# Minibinder design against an FCP1 homology domain-containing protein from Bacillota

Target sequence: MHFYELMKKLTEDKKTIIYVDMDGVIASYDFGKPLDFKNKRPLTTNIKILSKLCNLKNVELHILSVCRFNNEVNEKNEWLNKYAPFFEKDKRTIIPKESYPHYSSKELKLNYLKSLKNDEQIIFIDDDNEVLRTVRNGLKDIILYQDSELID

Starting design: MSEEEKKLEAILMKAYRALIEALKIAYEAGDKKGREKVVAMMKAIYDKYPIAAEKAYDEIDREN

Modelled complex:
Amino acid sequence: MHFYELMKKLTEDKKTIIYVDMDGVIASYDFGKPLDFKNKRPLTTNIKILSKLCNLKNVELHILSVCRFNNEVNEKNEWLNKYAPFFEKDKRTIIPKESYPHYSSKELKLNYLKSLKNDEQIIFIDDDNEVLRTVRNGLKDIILYQDSELID
Amino acid sequence: MSEEEKKLEAILMKAYRALIEALKIAYEAGDKKGREKVVAMMKAIYDKYPIAAEKAYDEIDREN
């Protein structure tokens, strides 16, 4: 697999944290019932690829996701327990806009990544081009991938 | 999409924009009960018109 081999190479000698978005990366967009996250279809191919990264000695997998309402935090955690439990509970950052109503999703993600202590290599995977552009412009030392690059 | 559906969608987008602004006002005022009432209204719109509510939310989110 090209992405796994790339990650193996990038992380061979560097402690690395990989932050992964949920919507559009591991969970399908579902326009029929947007507030029913428990029933969102898992993107099983992407989940399998990401699960293999747990085998890399220098890699720590994290979630970085934004949701609308505070109750969705628990729903996203329950979904992860079911479909992607290799994202450990203390490595899940799920930010509800209800608690941060003045910030856009891209601002919340950028601000979180900027707050990190940077002795470690940081990789961020998201499907949203506006988020990726915002992070690129606001942080120079971060490695960015779009979800489409998970598939070789 | 029928003309009636387009009109409903446009009205709900305007209503949802106003609710998001009300959410910001309640946050700034420290008004927890007001925030909870606004959230309940936003969720009720999602329950009734999930597509229009999602479009309005995403549009406002992208505007910032």

All structures and outcomes described here came from computational prediction, and none was measured experimentally.

## Trial 1: Asp61Tyr

Replacing Asp61 with tyrosine in helix 3 of the starting design was predicted to weaken binding. The aspartate had formed a salt bridge with target Lys97 and hydrogen bonds to both the backbone and side chain of Ser105. Tyrosine instead lay against Lys97, Pro101, Tyr103 and Ser104 and hydrogen-bonded to the Pro101 backbone, while binder Tyr46 and Arg62 each lost a polar contact. The added packing apparently could not make up for the carboxylate, and the starting design remained the current lead.

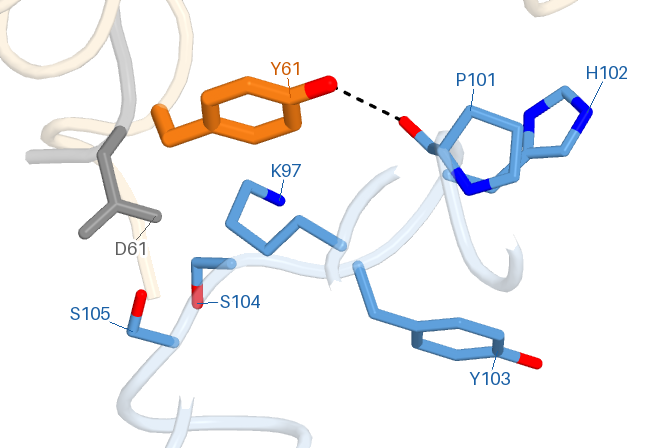
Asp61Tyr is shown with the old side chain in gray, the new one in orange, and target residues including Lys97, Pro101 and Ser105 in blue. Only one of the repeated predictions is pictured each time, with dashes for its possible hydrogen bonds; only those that persist from model to model count as bonds in the text.

## Trial 2: Tyr27Met and Glu54Leu

With Tyr27Met in helix 1 and Glu54Leu in helix 3, the modelled interface deteriorated sharply. Met27 kept contact with target Pro101 but traded His102 for Ser99. Leu54 rested against target Leu35 and Arg68, without the salt bridge that glutamate had made to Arg68. Losing that charge pair was a plausible cost, though the two effects could not be separated. Neither replacement was kept.

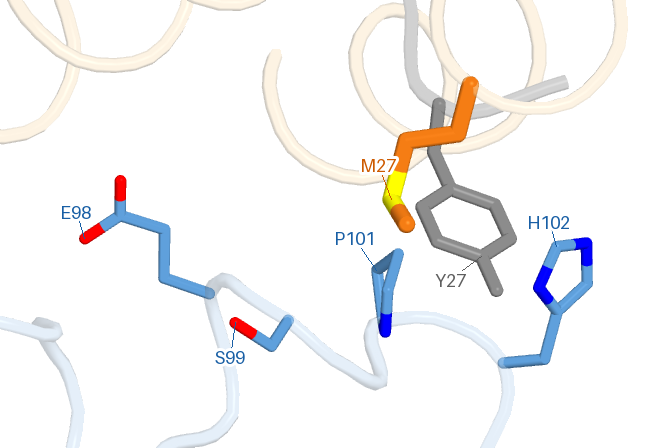
Tyr27Met is shown with target Glu98, Ser99, Pro101 and His102.

## Trial 3: Asp61Leu

Asp61Leu was predicted to be severely damaging and was discarded. Leucine is close to aspartate in size, but its side chain can form neither the salt bridge to target Lys97 nor the hydrogen bonds to Ser105. It settled against His102, Tyr103 and Ser104, and the binder shifted, separating its Tyr46 from target Phe69 and its Tyr57 from Arg68. The aspartate's polar contacts therefore seemed to help position the whole binder.

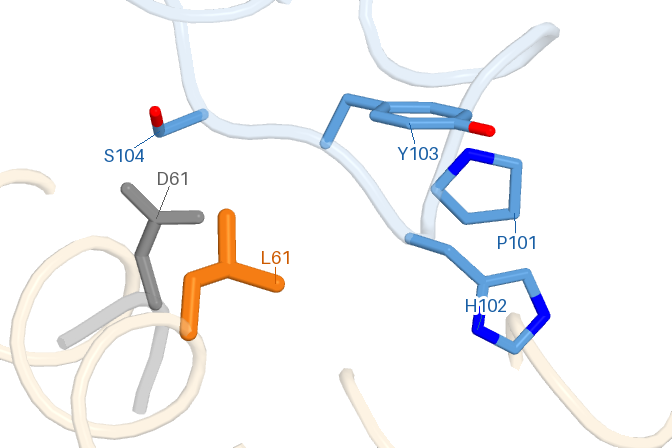
Asp61Leu is shown with target Pro101, His102, Tyr103 and Ser104, with the old binder laid onto the new pose.

## Trial 4: Asp61Ala

The Asp61Ala replacement was computed to be unfavorable, leaving the current lead unchanged. Alanine only grazed target Ser104 and Glu107 and offered nothing in place of the bonds to Lys97 and Ser105. Since a small side chain also fared poorly, the missing carboxylate explained the results at this position better than crowding did.

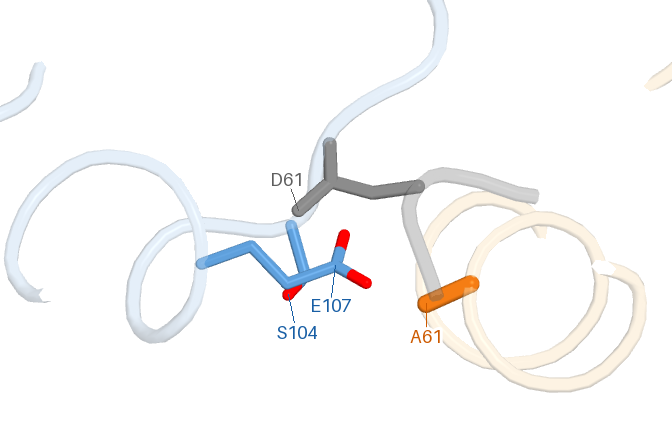
Asp61Ala is shown near target Ser104 and Glu107, with the old binder laid onto the new pose.

## Trial 5: Tyr57Phe and Asn64Tyr

Tyr57Phe in helix 3, combined with Asn64Tyr at the binder's C-terminus, was predicted to be tolerated, with no clear gain. Phe57 packed against target Arg68 and Lys97 as tyrosine had, suggesting that the hydroxyl was dispensable. Tyr64 reached the target loop at His102, Tyr103 and Ser104, whereas asparagine had only brushed the surface. The replacements may each have been neutral or may have offset one another, and neither was adopted.

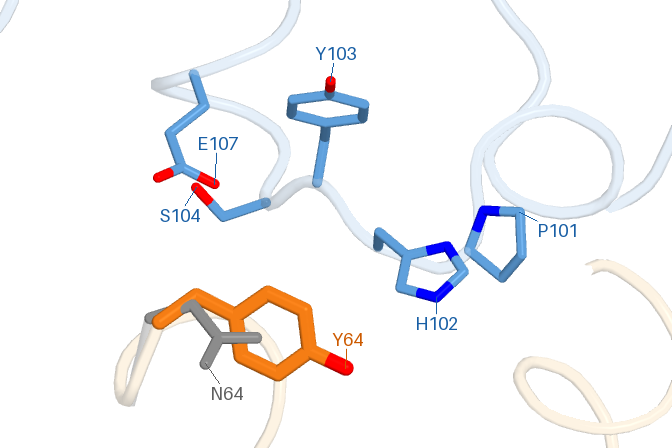
Asn64Tyr is shown with target residues including His102, Tyr103 and Ser104.

## Trial 6: Lys43Met

The design carrying Lys43Met in helix 2 was predicted to bind much more weakly and was dropped. Lysine had lain against target Phe69 while hydrogen-bonding to Asn71. Methionine preserved the Phe69 contact but lost the hydrogen bond and the positive charge. A long nonpolar chain alone seemed insufficient here, pointing to a role for lysine's amino group.

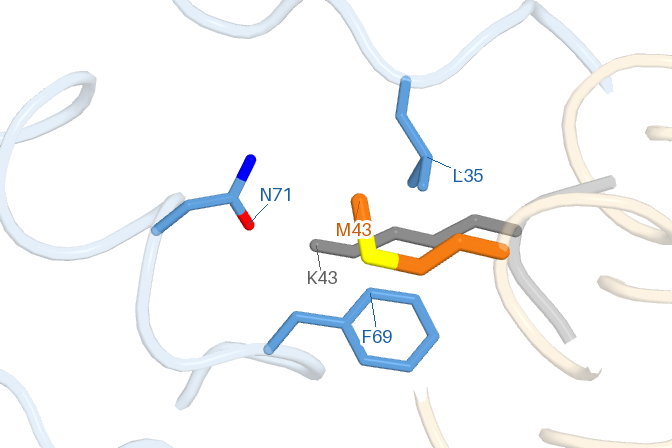
Lys43Met is shown with target Leu35, Phe69 and Asn71.

## Trial 7: Lys24His

The modelled interface deteriorated with Lys24His in helix 1, so lysine stayed. It had spanned target Pro101 and His102, whereas histidine touched only His102. The shorter, stiffer side chain probably covered this loop less well, and a new salt bridge between binder Arg62 and target Glu130 did not offset the loss.

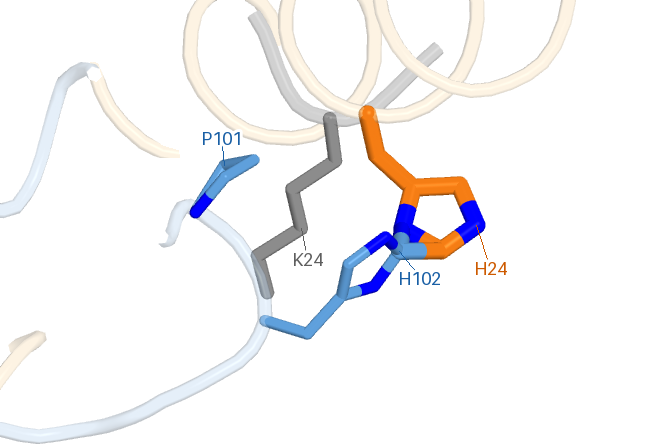
Lys24His is shown with target Pro101 and His102.

## Trial 8: Ile20Tyr

Ile20Tyr, in helix 1, was predicted to strengthen binding. Isoleucine had made no consistent contact with the target. Tyrosine packed against target Pro101 and hydrogen-bonded to its backbone. Its greater reach likely put an idle position to use, with a ring suited to proline's nonpolar surface and a hydroxyl suited to an exposed backbone carbonyl. This design became the current lead.

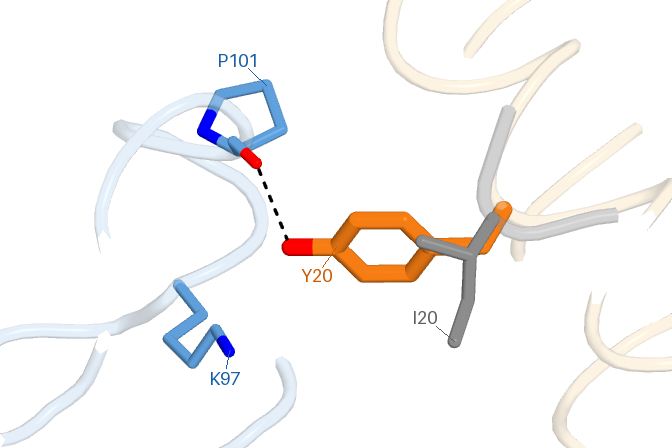
Ile20Tyr is shown with target Lys97 and Pro101.

## Trial 9: Asn64Met

With Asn64Met added, the modelled interface improved, and the replacement joined Tyr20 in the current lead. The terminal asparagine had contacted only target Ser104, while methionine extended across His102, Tyr103 and Ser104. Binder Tyr20 also gained contact with target Lys97. A flexible, nonpolar chain may have fitted this loop well. However, Tyr64 had reached the same residues in trial 5, alongside Tyr57Phe, without a net benefit, so reaching them was no guarantee of a gain.

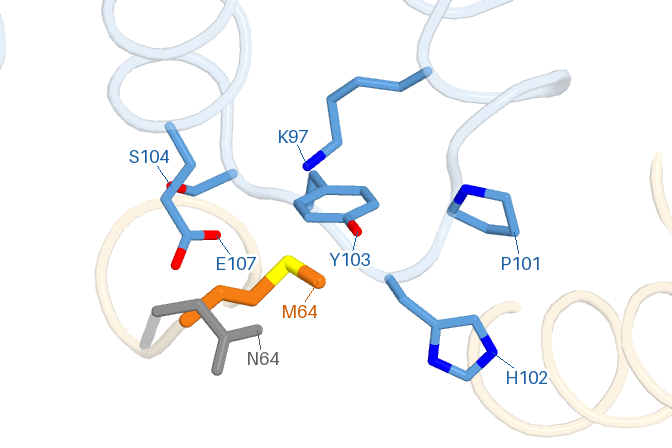
Asn64Met is shown with target residues including Lys97, His102, Tyr103 and Ser104.

## Trial 10: Tyr27His and Glu54Asp

Together, Tyr27His and Glu54Asp were computed to be roughly neutral and were not carried forward. His27 stayed on target Pro101 but gave up His102. Asp54 retained the salt bridge to target Arg68 and also touched Pro34. The pair in trial 2 had likewise lost the His102 contact but had also broken the salt bridge, which suggested, without isolating it, that the negative charge at position 54 mattered more.

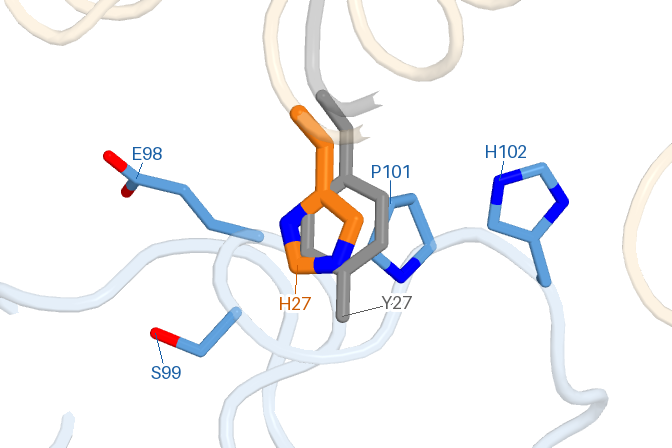
Tyr27His is shown with target Glu98, Ser99, Pro101 and His102.

## Trial 11: Asp61Trp

Asp61Trp was predicted to be highly damaging and was rejected. The variant could not be placed on the target with confidence, so its contacts could not be interpreted. Like the other replacements here, tryptophan removed the carboxylate that had engaged target Lys97 and Ser105, and its bulk may have added to the problem.

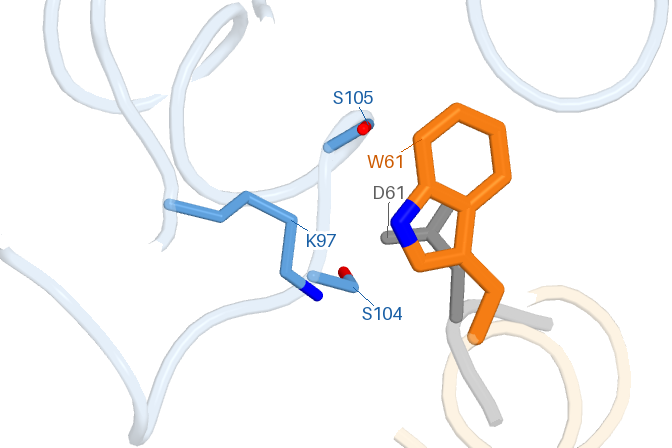
Asp61Trp is shown with target Lys97, Ser104 and Ser105.

## Trial 12: Val39Tyr and Ile51Leu

Combining Val39Tyr in helix 2 with Ile51Leu in helix 3 was predicted to weaken binding greatly. Tyr39 contacted target Phe69 and Glu98, as valine had, and Leu51 firmed up a marginal contact with Phe31. Meanwhile, binder Lys43 lost its hydrogen bond to target Asn71, and binder Arg35 lost its salt bridge to Glu98. The larger ring may have disturbed these neighbors on helix 2, although neither replacement was tested alone. The current lead was retained.

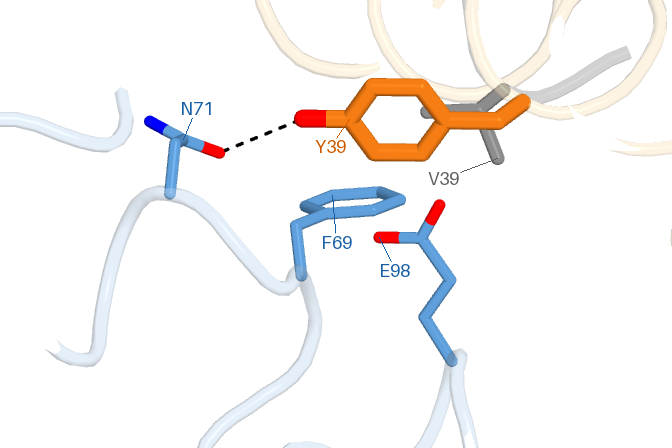
Val39Tyr is shown with target Phe69, Asn71 and Glu98.

## Trial 13: Lys43Thr and Met64Asn

Lys43Thr with Met64Asn was computed to be strongly unfavorable, and both were discarded. No reliable binding arrangement emerged. The pair removed the lysine that had engaged target Phe69 and Asn71, along with the methionine that had covered His102 through Ser104. Shortening side chains at two separate patches probably cost too much contact, but this trial could not apportion the loss.

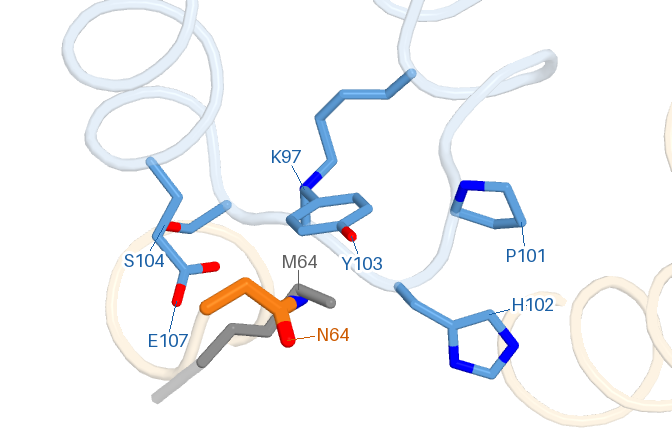
Met64Asn is shown with target residues including His102, Tyr103 and Ser104, with the variant laid onto the earlier design's pose.

## Trial 14: Lys43Gln and Tyr57Met

The modelled interface deteriorated substantially under Lys43Gln and Tyr57Met, so the current lead stood. Gln43 kept both the packing against target Phe69 and the hydrogen bond to Asn71, though it lacked lysine's charge. Met57 held on to target Lys97 but lost Arg68, and binder Tyr46 lost contact with target Pro34. The missing charge at 43, the missing ring at 57, or both could have been responsible. Preserving the Asn71 hydrogen bond was not enough.

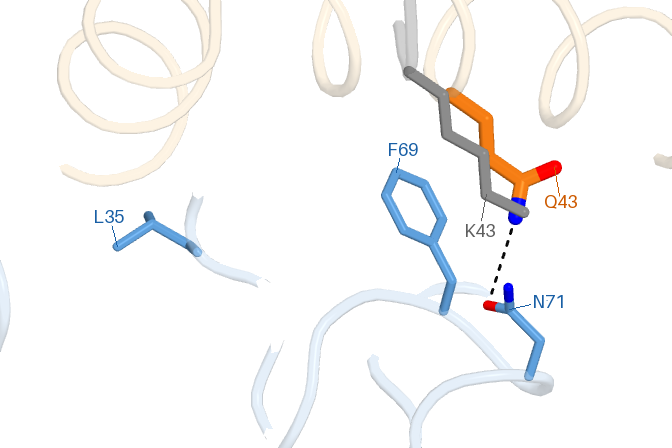
Lys43Gln is shown with target Leu35, Phe69 and Asn71.

## Trial 15: Arg35Glu

The charge reversal Arg35Glu in helix 2 was predicted to be tolerated, with essentially no change, and was not adopted. Arginine had formed a salt bridge with target Glu98, while glutamate made no lasting target contact. That bridge apparently contributed little, as is common for charge pairs exposed to water.

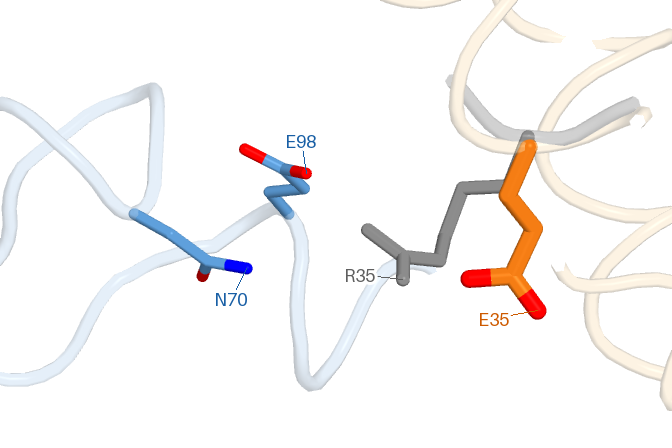
Arg35Glu is shown with target Asn70 and Glu98.

## Trial 16: Tyr20Ile and Met64Arg

A variant with Tyr20Ile and Met64Arg was predicted to bind more weakly and was set aside. Ile20 lost tyrosine's contacts with target Lys97 and Pro101. Arg64 hydrogen-bonded to the backbone of target His102 and, through its own backbone, to Lys106, but no longer packed against His102 or Tyr103. The result was consistent with undoing the gain from trial 8, leaving arginine's own effect uncertain.

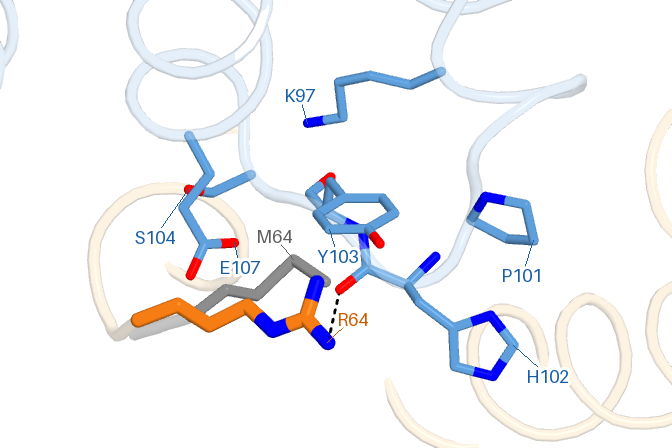
Met64Arg is shown with target residues including His102, Tyr103 and Ser104.

## Trial 17: Lys43Thr

On its own, Lys43Thr was predicted to be very damaging, and lysine was kept. Threonine lost target Phe69 and Asn71 and only skimmed Pro34 as the binder shifted. This short, uncharged residue seemed unable to supply either lysine's reach or its amino group. The replacement could thus account for a large loss in trial 13 even without Met64Asn.

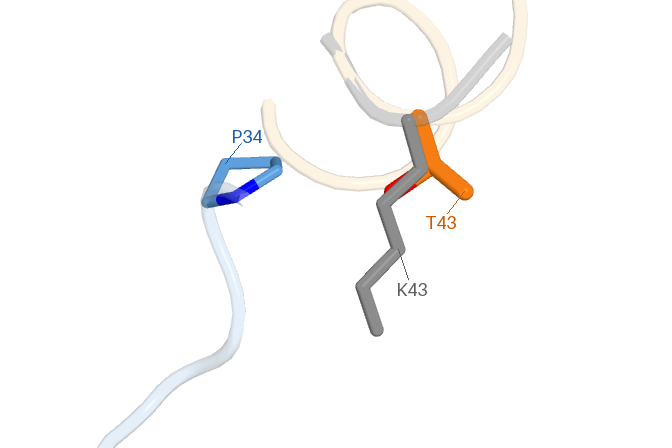
Lys43Thr is shown near target Pro34, with the old binder laid onto the new pose.

## Trial 18: Tyr27His and Val38Ala

Tyr27His together with Val38Ala in helix 2 was predicted to be advantageous, and both entered the current lead. His27 again kept target Pro101 and lost His102, while neither valine nor alanine at 38 made steady target contact. The contacts did not explain the gain. Alanine might have favored the helix or altered the binder's internal packing, but neither replacement was tested singly, so neither could be credited.

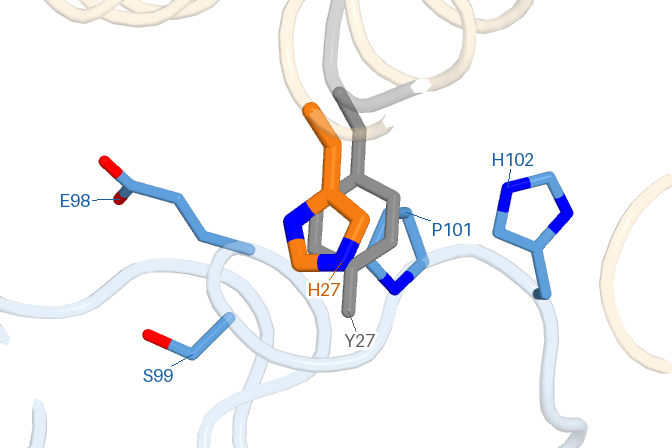
Tyr27His is shown with target Glu98, Ser99, Pro101 and His102.

## Final design and target preferences

The best design overall carried Ile20Tyr, Tyr27His, Val38Ala and Asn64Met. It was predicted to bind much more tightly than the starting design, with a confidently modelled interface.

Final sequence: MSEEEKKLEAILMKAYRALYEALKIAHEAGDKKGREKAVAMMKAIYDKYPIAAEKAYDEIDREM

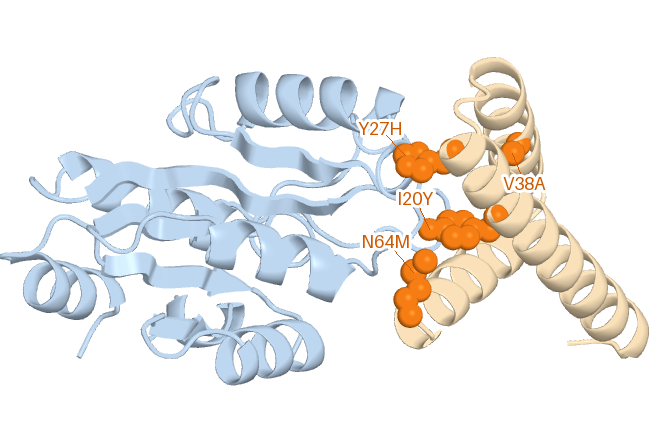
The final complex is shown with the target in pale blue, the binder in pale orange and the side chains that differ from the start as orange spheres.

The predictions most clearly favored two charged binder residues: Asp61, facing target Lys97 and Ser105, and Lys43, lying across Phe69 to reach Asn71. Every variant that replaced either fared worse. Paired replacements also suggested keeping an acid at 54 for target Arg68 and an aromatic ring at 57 against Arg68 and Lys97. Binder Tyr46 contacted target Pro34, Leu35, Arg68 and Phe69, but was never varied.

The gains traceable to single replacements came along the target loop from Pro101 to Ser104. There the predictions favored tyrosine at binder position 20, offering both packing and a backbone hydrogen bond, flexible methionine at 64, and lysine over histidine at 24. Histidine could serve at 27, and the salt bridge from binder Arg35 appeared optional.

The predictions argued against exchanging the charges at 43 and 61 for nonpolar packing and, less certainly, against a bulky residue at 39. They favored leaving those positions intact and extending underused side chains toward the Pro101 loop.